User: The target has a tryptophan on the face a nanobody is meant to cover, with greasy and polar neighbours on either side. What can a binder do with a surface like that? Here are the two chains, numbered sequentially from their first residues.
Target, a protein-tyrosine-phosphatase from Dinophyceae, possibly one domain of it: MLSWCKRACFEDDGVHYLRVPVRDEQGADLLTHLGDAVDFIDSALAAGGVVLVHCKHGQSRSASVVAAWLMKANGWNPQQSLAHLKHCRPRVSPNCGFLRQLELFYESLS
Starting nanobody: QVQLQESGGGSVQPGGSLTLSCAASGYTSYILMFGWFRQAPGKENEGVAAIYSGSGSATYADSVKGRFTISRDNAKDTVYLRMNSLKPEDTAIYYCASFHLNADTFRFFSYWGQGTQVTVSS

Predicted structure:
């Protein structure tokens, strides 16, 4: 789930949500949602918002979305992006299916 | 932690040009995206242009496409907005912002400059 609010938002009415309904399973289709998730982050930031990316454990689904954004923003490959996140948040551990989907997303950015 | 300083604002006639500058200082090594935003009197803040600091990709609001160009100096933490073919509706306070990721919490956050006035009128 992604959420954002306008710059000075301490009001409940200012929060926008994007739900990414993907289970943390090797066969789950995350890839078809990554473009929308990255666009959600970009649109919120361009509107001056603060964005939070979260999932139940912060290890696989949310980490994969943040890694996808980093690949677009920094030009990093999936390994570089995940290494950065794992350094900052050691529990980061996307499942093998998501790792493969991140590679496919990276190829689409070039 | 990051300080942003805009410059280059001023008054111009319709059809004129201005270039805004935004100098970033402080802990700038983790800036992921820069943006230019504007706020006209009585209106909400709107995004004008954004640039990813690593990849260099840029995006623009529809109202400024083809007239405005965002760019970044690779040797400095400085971002520019070149504004051509200015119209009275471009009159606003223009803000520079930098956007960052807190990888501990997966939260994106921002720092903002103080703004520079651009006035387009005869």
């Amino acid at each position: 789930m992604l959420s954002w609010c306008k710059r000075a938002c301490f009001e409940d009415d200012g929060v926008h949500y994007l739900r990414v309904p993907v289970r943390d399973e090797q066969g789950a289709d995350l890839l078809t949602h990554l473009g929308d998730a990255v666009d959600f982050i970009d649109s919120a930031l361009a509107a001056g918002g603060v964005v939070l990316v979260h999932c139940k454990h912060g290890q696989s689904r949310s980490a994969s979305v943040v890694a996808a954004w980093l690949m677009k923003a920094n030009g990093w490959n999936p390994q570089q992006s995940l290494a950065h996140l794992k350094h900052c948040r050691p529990r980061v551990s996307p499942n093998c299916g998501f790792l493969r989907q991140l590679e496919l997303f990276y190829e689409s950015l070039s | 932690q990051v300080q942003l300083q805009e410059s280059g604002g001023g008054s111009v006639q319709p059809g004129g040009s201005l270039t805004l500058s935004c100098a970033a200082s402080g802990y700038t090594s983790y800036i992921l995206m820069f943006g230019w935003f504007r706020q006209a009197p009585g209106k909400e803040n709107e995004g004008v242009a954004a640039i990813y600091s690593g990849s260099g990709s840029a995006t623009y609001a529809d109202s400024v496409k083809g007239r405005f160009t965002i760019s970044r100096d690779n040797a400095k933490d400085t971002v520019y907005l070149r504004m051509n073919s200015l119209k009275p509706e471009d009159t606003a306070i223009y803000y520079c912002a930098s956007f960052h990721l807190n990888a501990d919490t997966f939260r994106f956050f921002s720092y903002w400059g103080q703004g520079t006035q651009v006035t387009v009128s005869s």

Model: It can use each neighbourhood differently. Everything here, structures and outcomes alike, comes from computation; no one has measured binding in an assay. In the starting model, the tryptophan is target W69, on a helix. Binder L32 (CDR1), Y52 (CDR2) and F108 (CDR3) all rest against it. Further along CDR3, F106 fills a mostly nonpolar pocket around target V53, A63 and V66, and both F106 and F108 pair backbone to backbone with target strands. At the edges the contacts turn polar: binder E44 forms a salt bridge with target K6, and Y52 hydrogen-bonds to target D42.

User: Start in CDR3, with the mutant L101K+F108V. L101 lies against target V66 and L70, and F108 against I41, L45, V51 and W69. Is the pair favourable or unfavourable for binding?

Model: L101K+F108V is predicted to be unfavourable, by a wide margin. F108 also pairs with the V51 backbone, and neither new side chain can be placed reliably in the model. A likely reason is that lysine brings charge to a greasy patch while valine gives up an aromatic ring, though the pair can't show which matters more. The starting design remains the best design so far.

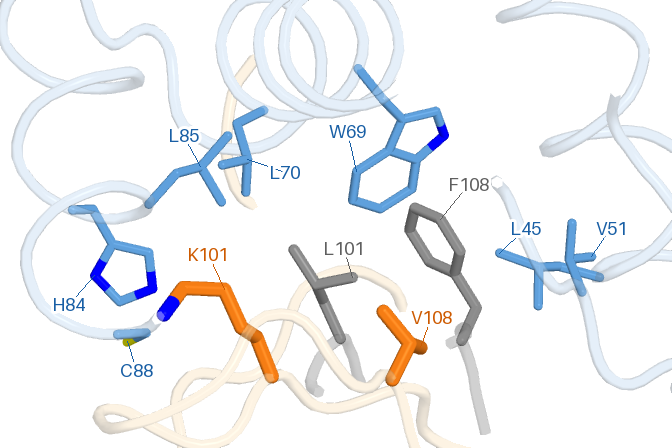
L101K and F108V laid onto the earlier design's pose, near target L45, V51, W69, L70, H84, L85 and C88; old side chains are gray, new ones orange and target residues blue. In every panel, a dashed line is a polar contact in that particular model; the discussion ignores those that don't recur across predictions.

User: Next, Y52F+F106Y, one mutation in CDR2 and one in CDR3. The first removes a hydroxyl and the second adds one. Would it likely compromise the hold of the binder on the target?

Model: Yes, Y52F+F106Y is predicted to compromise the hold badly. Y52 hydrogen-bonds to target D42 and lies against W69, K72 and A73. F106 touches V53, S62, A63, V66 and R89 and pairs with the V53 backbone. The model settles on no dependable placement for either replacement. Phenylalanine at 52 cannot make the side-chain hydrogen bond to D42, which may be part of the problem; the share due to F106Y is unknown. The start stays in place.

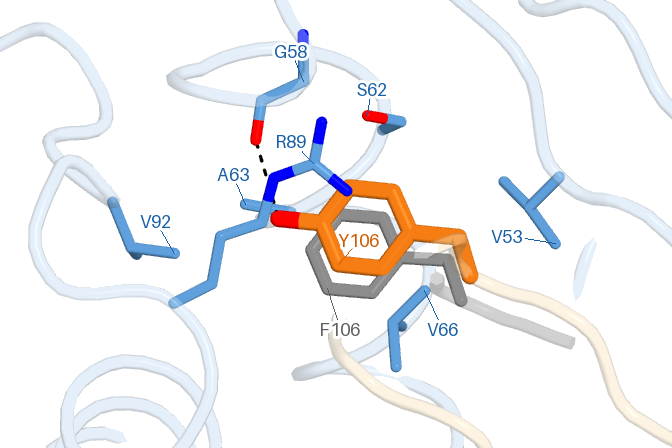
F106Y beside target V53, G58, S62, A63, V66, R89 and V92.

User: Back to L101 and F108, with L101F+F108P. Tell me plainly whether that helps or harms binding.

Model: L101F+F108P harms it, and the predicted loss is large. The old leucine sits on target V66 and L70; the old phenylalanine covers I41, L45, V51 and W69 while its backbone bonds to V51. Neither new residue gets a reliable position. Proline has no backbone N–H and no aromatic ring, so it probably suits this spot poorly. Whether L101F does damage too can't be separated out. Nothing is carried forward.

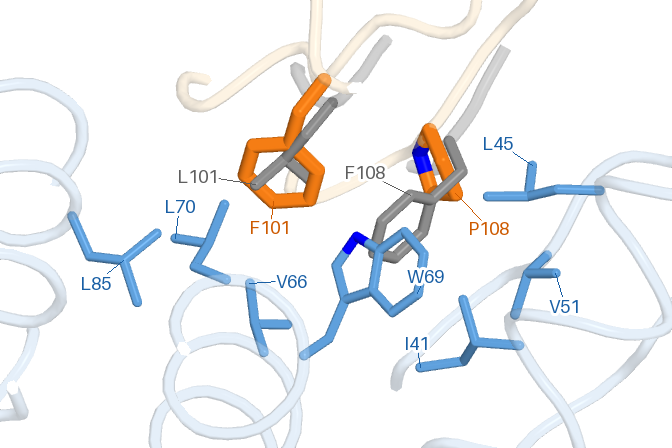
L101F and F108P near target I41, L45, V51, V66, W69, L70 and L85.

User: What about G54T+F106V? G54 is in CDR2, where its backbone bonds to that of target A73. Should this mutant be considered a downgrade from the best design so far?

Model: Yes, G54T+F106V is a predicted downgrade, and a steep one. Position 106 goes from a broad aromatic side chain, in contact with V53, S62, A63, V66 and R89, to a small branched one. Valine probably fills less of that pocket. The modelled contacts of both new residues are too uncertain to read, so G54T may or may not contribute. The starting design still leads.

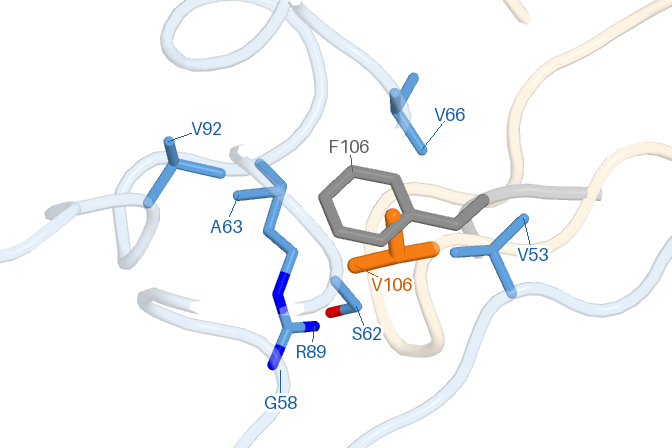
F106V beside target V53, G58, S62, A63, V66, R89 and V92.

User: Then F106I alone, which keeps the position greasy but drops the ring. Does it do anything to binding at all?

Model: Yes, F106I is predicted to weaken it clearly, though less drastically than the mutants above. This time a single mutation is responsible. F106 has its backbone bond to target V53 and its spread of contacts from V53 to R89; for I106 the model offers no arrangement worth trusting. Isoleucine is nonpolar but not aromatic, which suggests that greasiness alone doesn't satisfy this pocket. F106 stays.

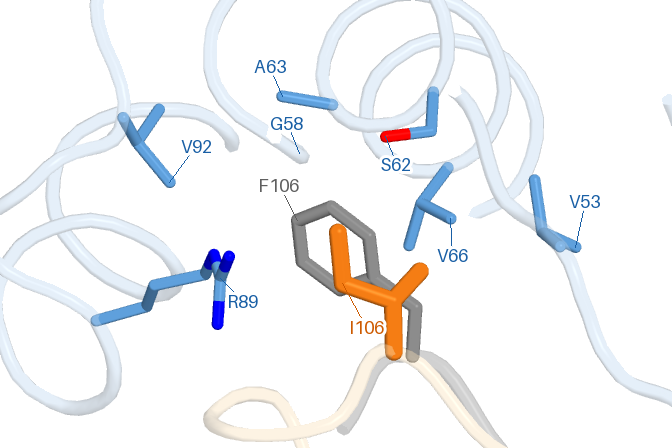
F106I beside target V53, G58, S62, A63, V66, R89 and V92.

User: R89 of the target is nearby and positively charged. Is F106E likely to hurt the interaction, or could the acid find a partner there?

Model: F106E likely hurts it, with a large predicted loss. The glutamate can't be located with confidence, so there is no dependable sign of a salt bridge with target R89. Most of what F106 touches, namely V53, A63 and V66, is nonpolar, and burying a negative charge there is probably costly. The best design so far is unchanged.

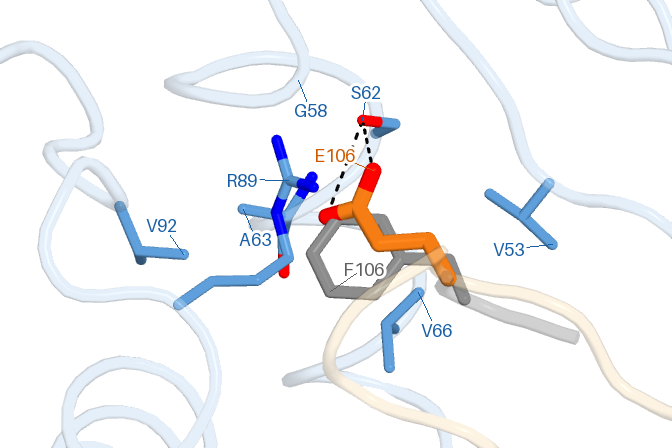
F106E beside target V53, G58, S62, A63, V66, R89 and V92.

User: Consider A103P+F108I, again in CDR3. A103 is a small residue against target C88. Is the mutant favourable or unfavourable?

Model: A103P+F108I is unfavourable by prediction, a plain step down. F108 loses its ring, which had reached target I41, L45, V51 and W69, and A103 becomes a rigid proline. Both new positions are unresolved in the model. Losing the aromatic face next to W69 may matter, but the proline could equally be at fault. Neither mutation is kept.

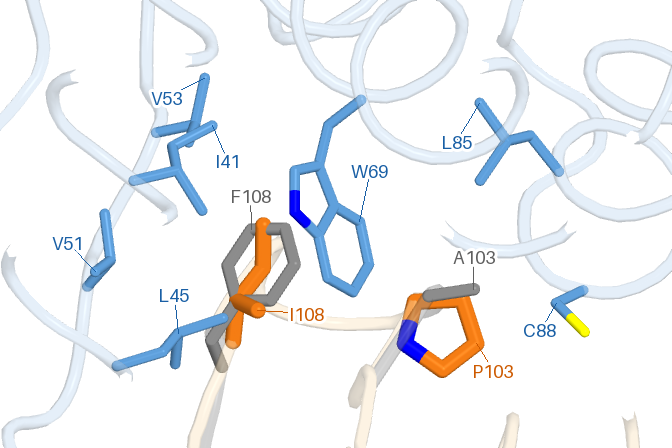
A103P and F108I near target I41, L45, V51, V53, W69, L85 and C88.

User: Now L32V+L101K. In CDR1, L32 touches target W69 and L70; L101 touches V66 and L70. Would this likely compromise the binder's hold?

Model: Yes, L32V+L101K is predicted to compromise it severely. The two leucines share L70, so both mutations alter the same greasy region: one trims a side chain and the other introduces a positive charge. That charge probably sits badly among nonpolar neighbours. The model gives no firm placement for V32 or K101, and the pair leaves their shares unknown. The start holds its lead.

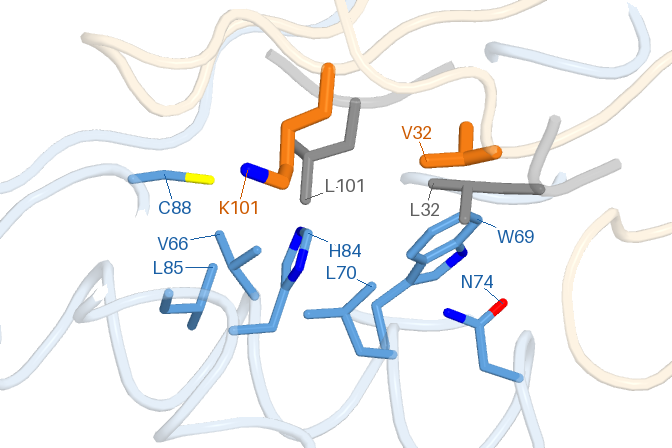
L32V and L101K near target V66, W69, L70, N74, H84, L85 and C88.

User: On to CDR2 and S55L. The serine's side chain hydrogen-bonds to the backbone of target K72, and its own backbone bonds to that of A73. Plainly, does leucine help or harm?

Model: S55L harms binding in the prediction, by a clear but not extreme amount. Here the new contacts are readable. L55 moves against target W76, and both of the serine's hydrogen bonds vanish. Y52 also loses its bond to D42 and its contact with K72, and L101 comes away from L70. Leucine has no hydroxyl, so the gain in greasy contact probably doesn't repay the lost polar ones. S55 is retained.

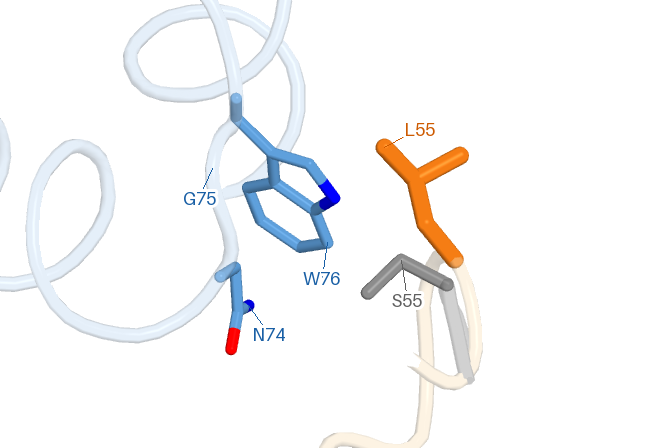
S55L near target N74, G75 and W76, with the old binder laid onto the new pose.

User: And L101Y+F106Q, a larger ring at one CDR3 position and a polar amide at the other? Is it a downgrade?

Model: Yes, L101Y+F106Q is a downgrade, and a heavy one as modelled. L101 had covered target V66 and L70, while F106 had filled the pocket from V53 to R89. Neither substitute has a believable position. Glutamine is polar and has no ring, so it probably fits that mostly nonpolar pocket poorly. The effect of L101Y remains open. The best design so far stands.

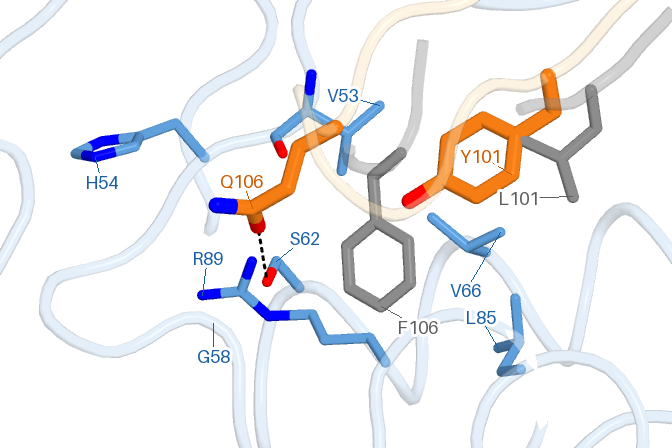
L101Y and F106Q near target V53, H54, G58, S62, V66, L85 and R89.

User: G54P+F108Y keeps an aromatic ring at 108 but puts proline into CDR2. Does it do anything to binding?

Model: Yes, G54P+F108Y is predicted to weaken it greatly. G54 uses its backbone to bond with target A73, and rigid proline, lacking an N–H, may be unable to preserve that. F108Y keeps the ring but adds a hydroxyl near I41, L45, V51 and W69. With both residues poorly defined in the model, neither can be singled out. Both mutations are dropped.

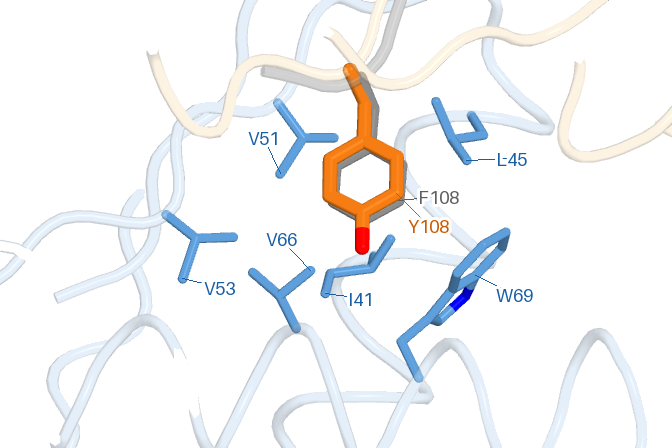
F108Y near target I41, L45, V51, V53, V66 and W69.

User: L32F on its own would put a ring beside target W69. Is it likely to hurt the interaction?

Model: Yes, L32F likely hurts it, and the expected damage is large. An aromatic residue next to a tryptophan sounds appealing, yet the model finds no secure place for F32. L32 already fits against W69 and L70, and the bulkier ring may simply be too big for the space. No contact in the model confirms that. L32 is kept.

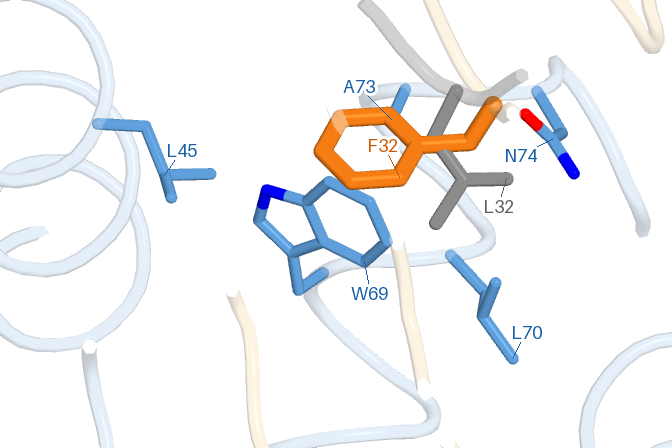
L32F near target L45, W69, L70, A73 and N74.

User: Try Y52M+S53W in CDR2. Y52 bonds to target D42, whereas S53 only grazes A73. Favourable or unfavourable?

Model: Y52M+S53W is unfavourable, with a large predicted drop. Methionine can reach greasy surfaces but cannot replace the tyrosine's hydrogen bond to D42, a plausible part of the loss. S53W adds a great deal of bulk where there had been almost no contact. The new side chains are not reliably placed, so the balance between them is unclear. The starting design still leads.

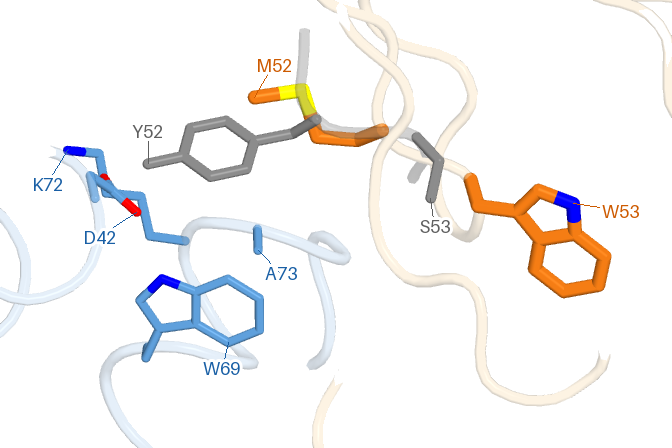
Y52M and S53W near target D42, W69, K72 and A73.

User: Return to S55, this time with S55T, which keeps the hydroxyl and adds a methyl. Would it compromise the hold?

Model: Unlikely; S55T is predicted to tighten the hold, a clear improvement. T55 keeps its backbone bond with target A73. Its side chain now hydrogen-bonds to the A73 backbone instead of that of K72, and it also touches N74. Elsewhere F99 gains contact with G48, while Y52 gives up K72. Retaining a hydroxyl while adding a little bulk probably suits this edge, where leucine did not. S55T is carried forward, and this mutant becomes the best design so far.

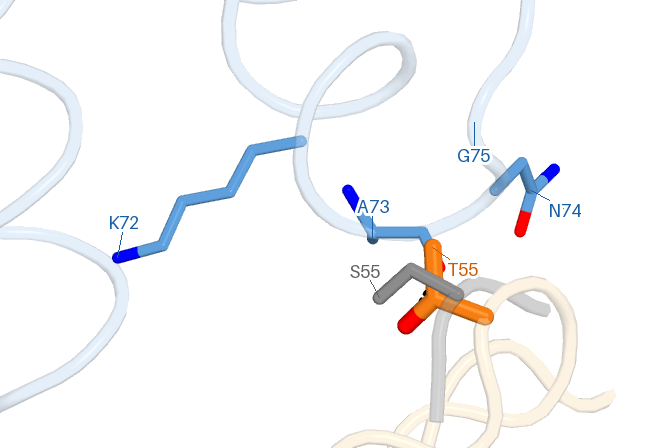
S55T near target K72, A73, N74 and G75.

User: With T55 in place, take D104E+F106V in CDR3. D104 bonds through its backbone to target R89. Does the mutant help or harm?

Model: D104E+F106V harms binding, with a large predicted loss. E104 keeps the backbone bond to R89, so that contact doesn't account for it. V106 also keeps its backbone pairing with V53, but its side chain now touches only V53, where F106 also reached G58, S62, A63, V66, L85 and R89. The smaller side chain probably leaves the pocket underfilled, though a cost from D104E isn't excluded. The T55 design remains ahead.

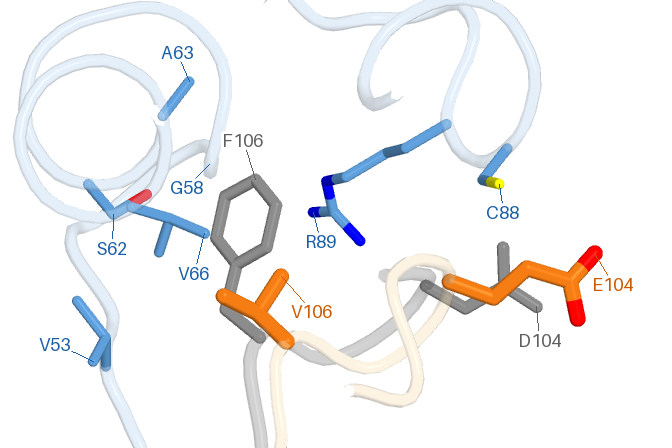
D104E and F106V near target V53, G58, S62, A63, V66, C88 and R89.

User: G54R, then. In the current model G54 makes only slight contact with target A73 and N74. Is a long, positively charged side chain a downgrade?

Model: Yes, G54R is a downgrade, a plain one in the prediction. R54 actually gains contact, lying against target N74 and W76. Those contacts don't explain the poorer result, and no other change in the model does either. It is a useful caution: more touching need not mean better predicted binding. Glycine stays at 54.

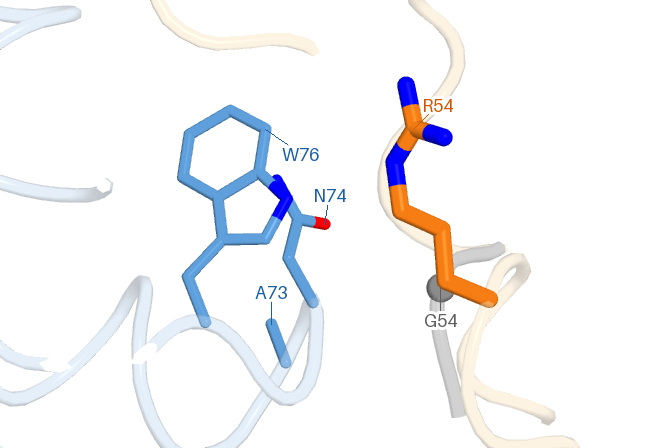
G54R near target A73, N74 and W76.

User: What of Y52K+D104S? One mutation puts a positive charge near target D42, and the other removes a negative charge near R89. Does it do anything to binding?

Model: Yes, Y52K+D104S is predicted to strengthen it greatly. K52 exchanges the tyrosine's hydrogen bond for a salt bridge with D42, keeping A73 but giving up W69. S104 retains the backbone bond to R89, and its side chain adds a hydrogen bond to the C88 backbone. L32 loses touch with L70. The opposite charges at K52 and D42 probably help, but the two mutations share the credit. Both join S55T in the best design so far.

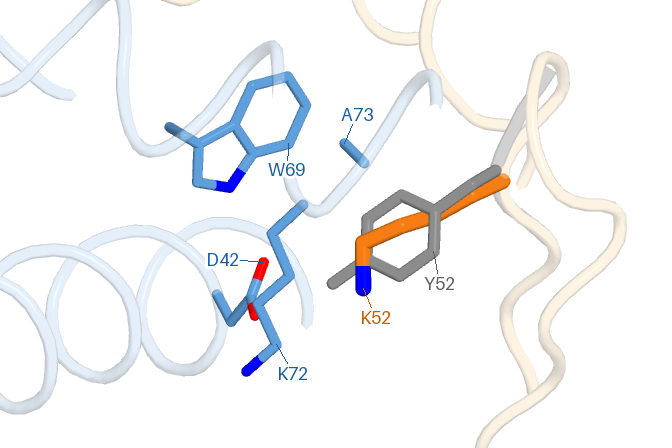
Y52K near target D42, W69, K72 and A73.

User: Building on that, A103V+F106Y enlarges a small residue and gives F106 a hydroxyl. Is it likely to hurt the interaction?

Model: Yes, A103V+F106Y likely hurts it, and badly, even though much of the local picture looks richer. Y106 keeps every contact of F106 and adds hydrogen bonds to R89 and to the G58 backbone. V103 keeps L85 and C88 and gains R89, including a backbone bond. Against that, S104 loses its bond to C88 and L101 leaves L70. Those losses may contribute, but the contacts don't clearly explain so large a drop. Neither mutation is adopted.

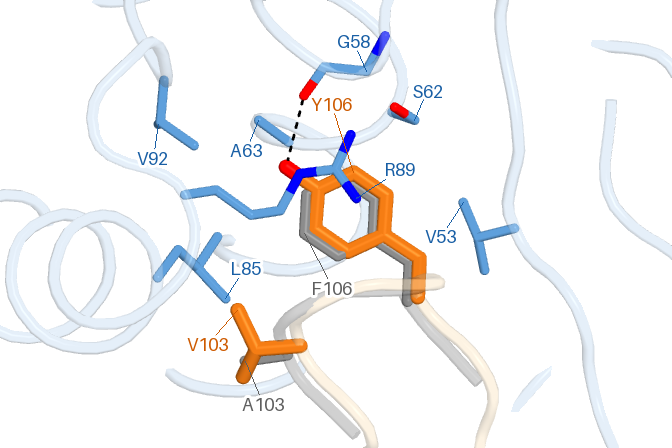
A103V and F106Y near target V53, G58, S62, A63, L85, R89 and V92.

User: Now A103L by itself, against the same best design so far. Favourable or unfavourable?

Model: A103L is predicted to be unfavourable, a plain loss. L103 touches target H84 and C88 but no longer L85. Around it, L101 loses V66 and L70, and S104 loses its hydrogen bond to the C88 backbone. T55 gains A73, while K52 ends up close to K72, which has the same charge. The larger side chain probably disturbs its neighbours more than it contributes itself. A103 is kept.

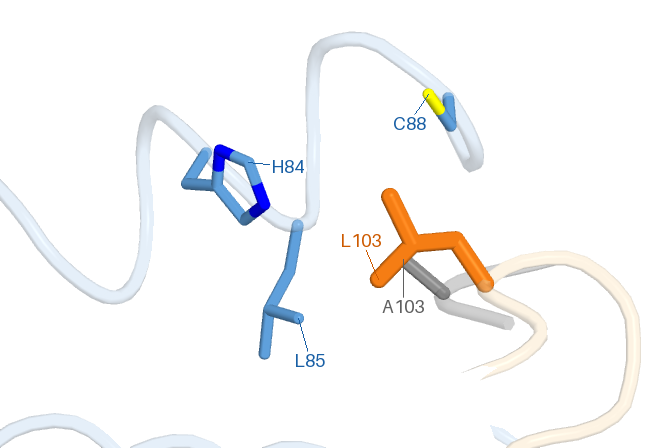
A103L near target H84, L85 and C88.

User: So which design is the best overall, and what does it carry?

Model: It is the one with S55T, Y52K and D104S, predicted to bind far better than the start.
Best design overall: QVQLQESGGGSVQPGGSLTLSCAASGYTSYILMFGWFRQAPGKENEGVAAIKSGTGSATYADSVKGRFTISRDNAKDTVYLRMNSLKPEDTAIYYCASFHLNASTFRFFSYWGQGTQVTVSS

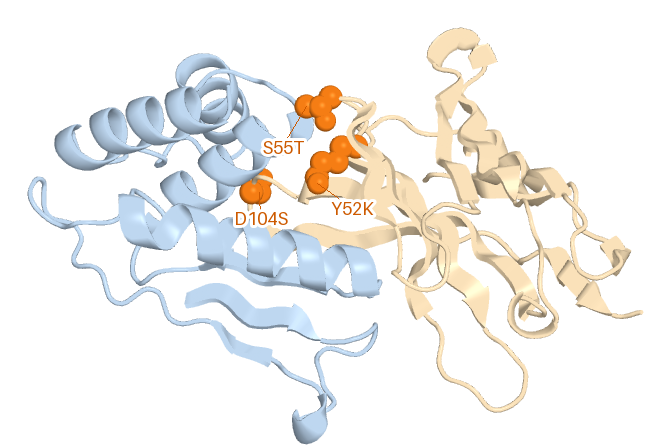
The whole complex, with the target in pale blue, the binder in pale orange and the side chains that differ from the start as orange spheres.

User: What, then, does this target want from a binder?

Model: The predictions favor a greasy CDR3 core with well-matched polar contacts at its edge. Position 106 is the clearest case: phenylalanine fills the pocket around V53, A63 and V66. Isoleucine and glutamate each fail alone, and valine, glutamine and tyrosine fail in pairs. Tyrosine shows that extra hydrogen bonds there are no guarantee.

Phenylalanine at 108, over I41, L45, V51 and W69, and leucine at 101, against V66 and L70, also look worth keeping. Their replacements were only tried in pairs, so that advice is less certain. At 32, leucine suits W69; phenylalanine fails alone, and valine fails alongside L101K. Position 103 favors a small alanine, since leucine alone is worse and proline and valine fare badly in pairs.

At the CDR2 edge, position 55 wants a small side chain with a hydroxyl, threonine over serine, and not leucine. Glycine is the safer choice at 54: arginine is worse alone, and threonine and proline appear only in losing pairs. Lysine at 52, facing D42, and serine at 104, near C88 and R89, are favored together, their separate shares unknown.

Avoid charge in the greasy pocket, bulk where the fit is already close, and judging a mutation by its number of contacts alone. Whether any of these designs truly binds remains to be tested.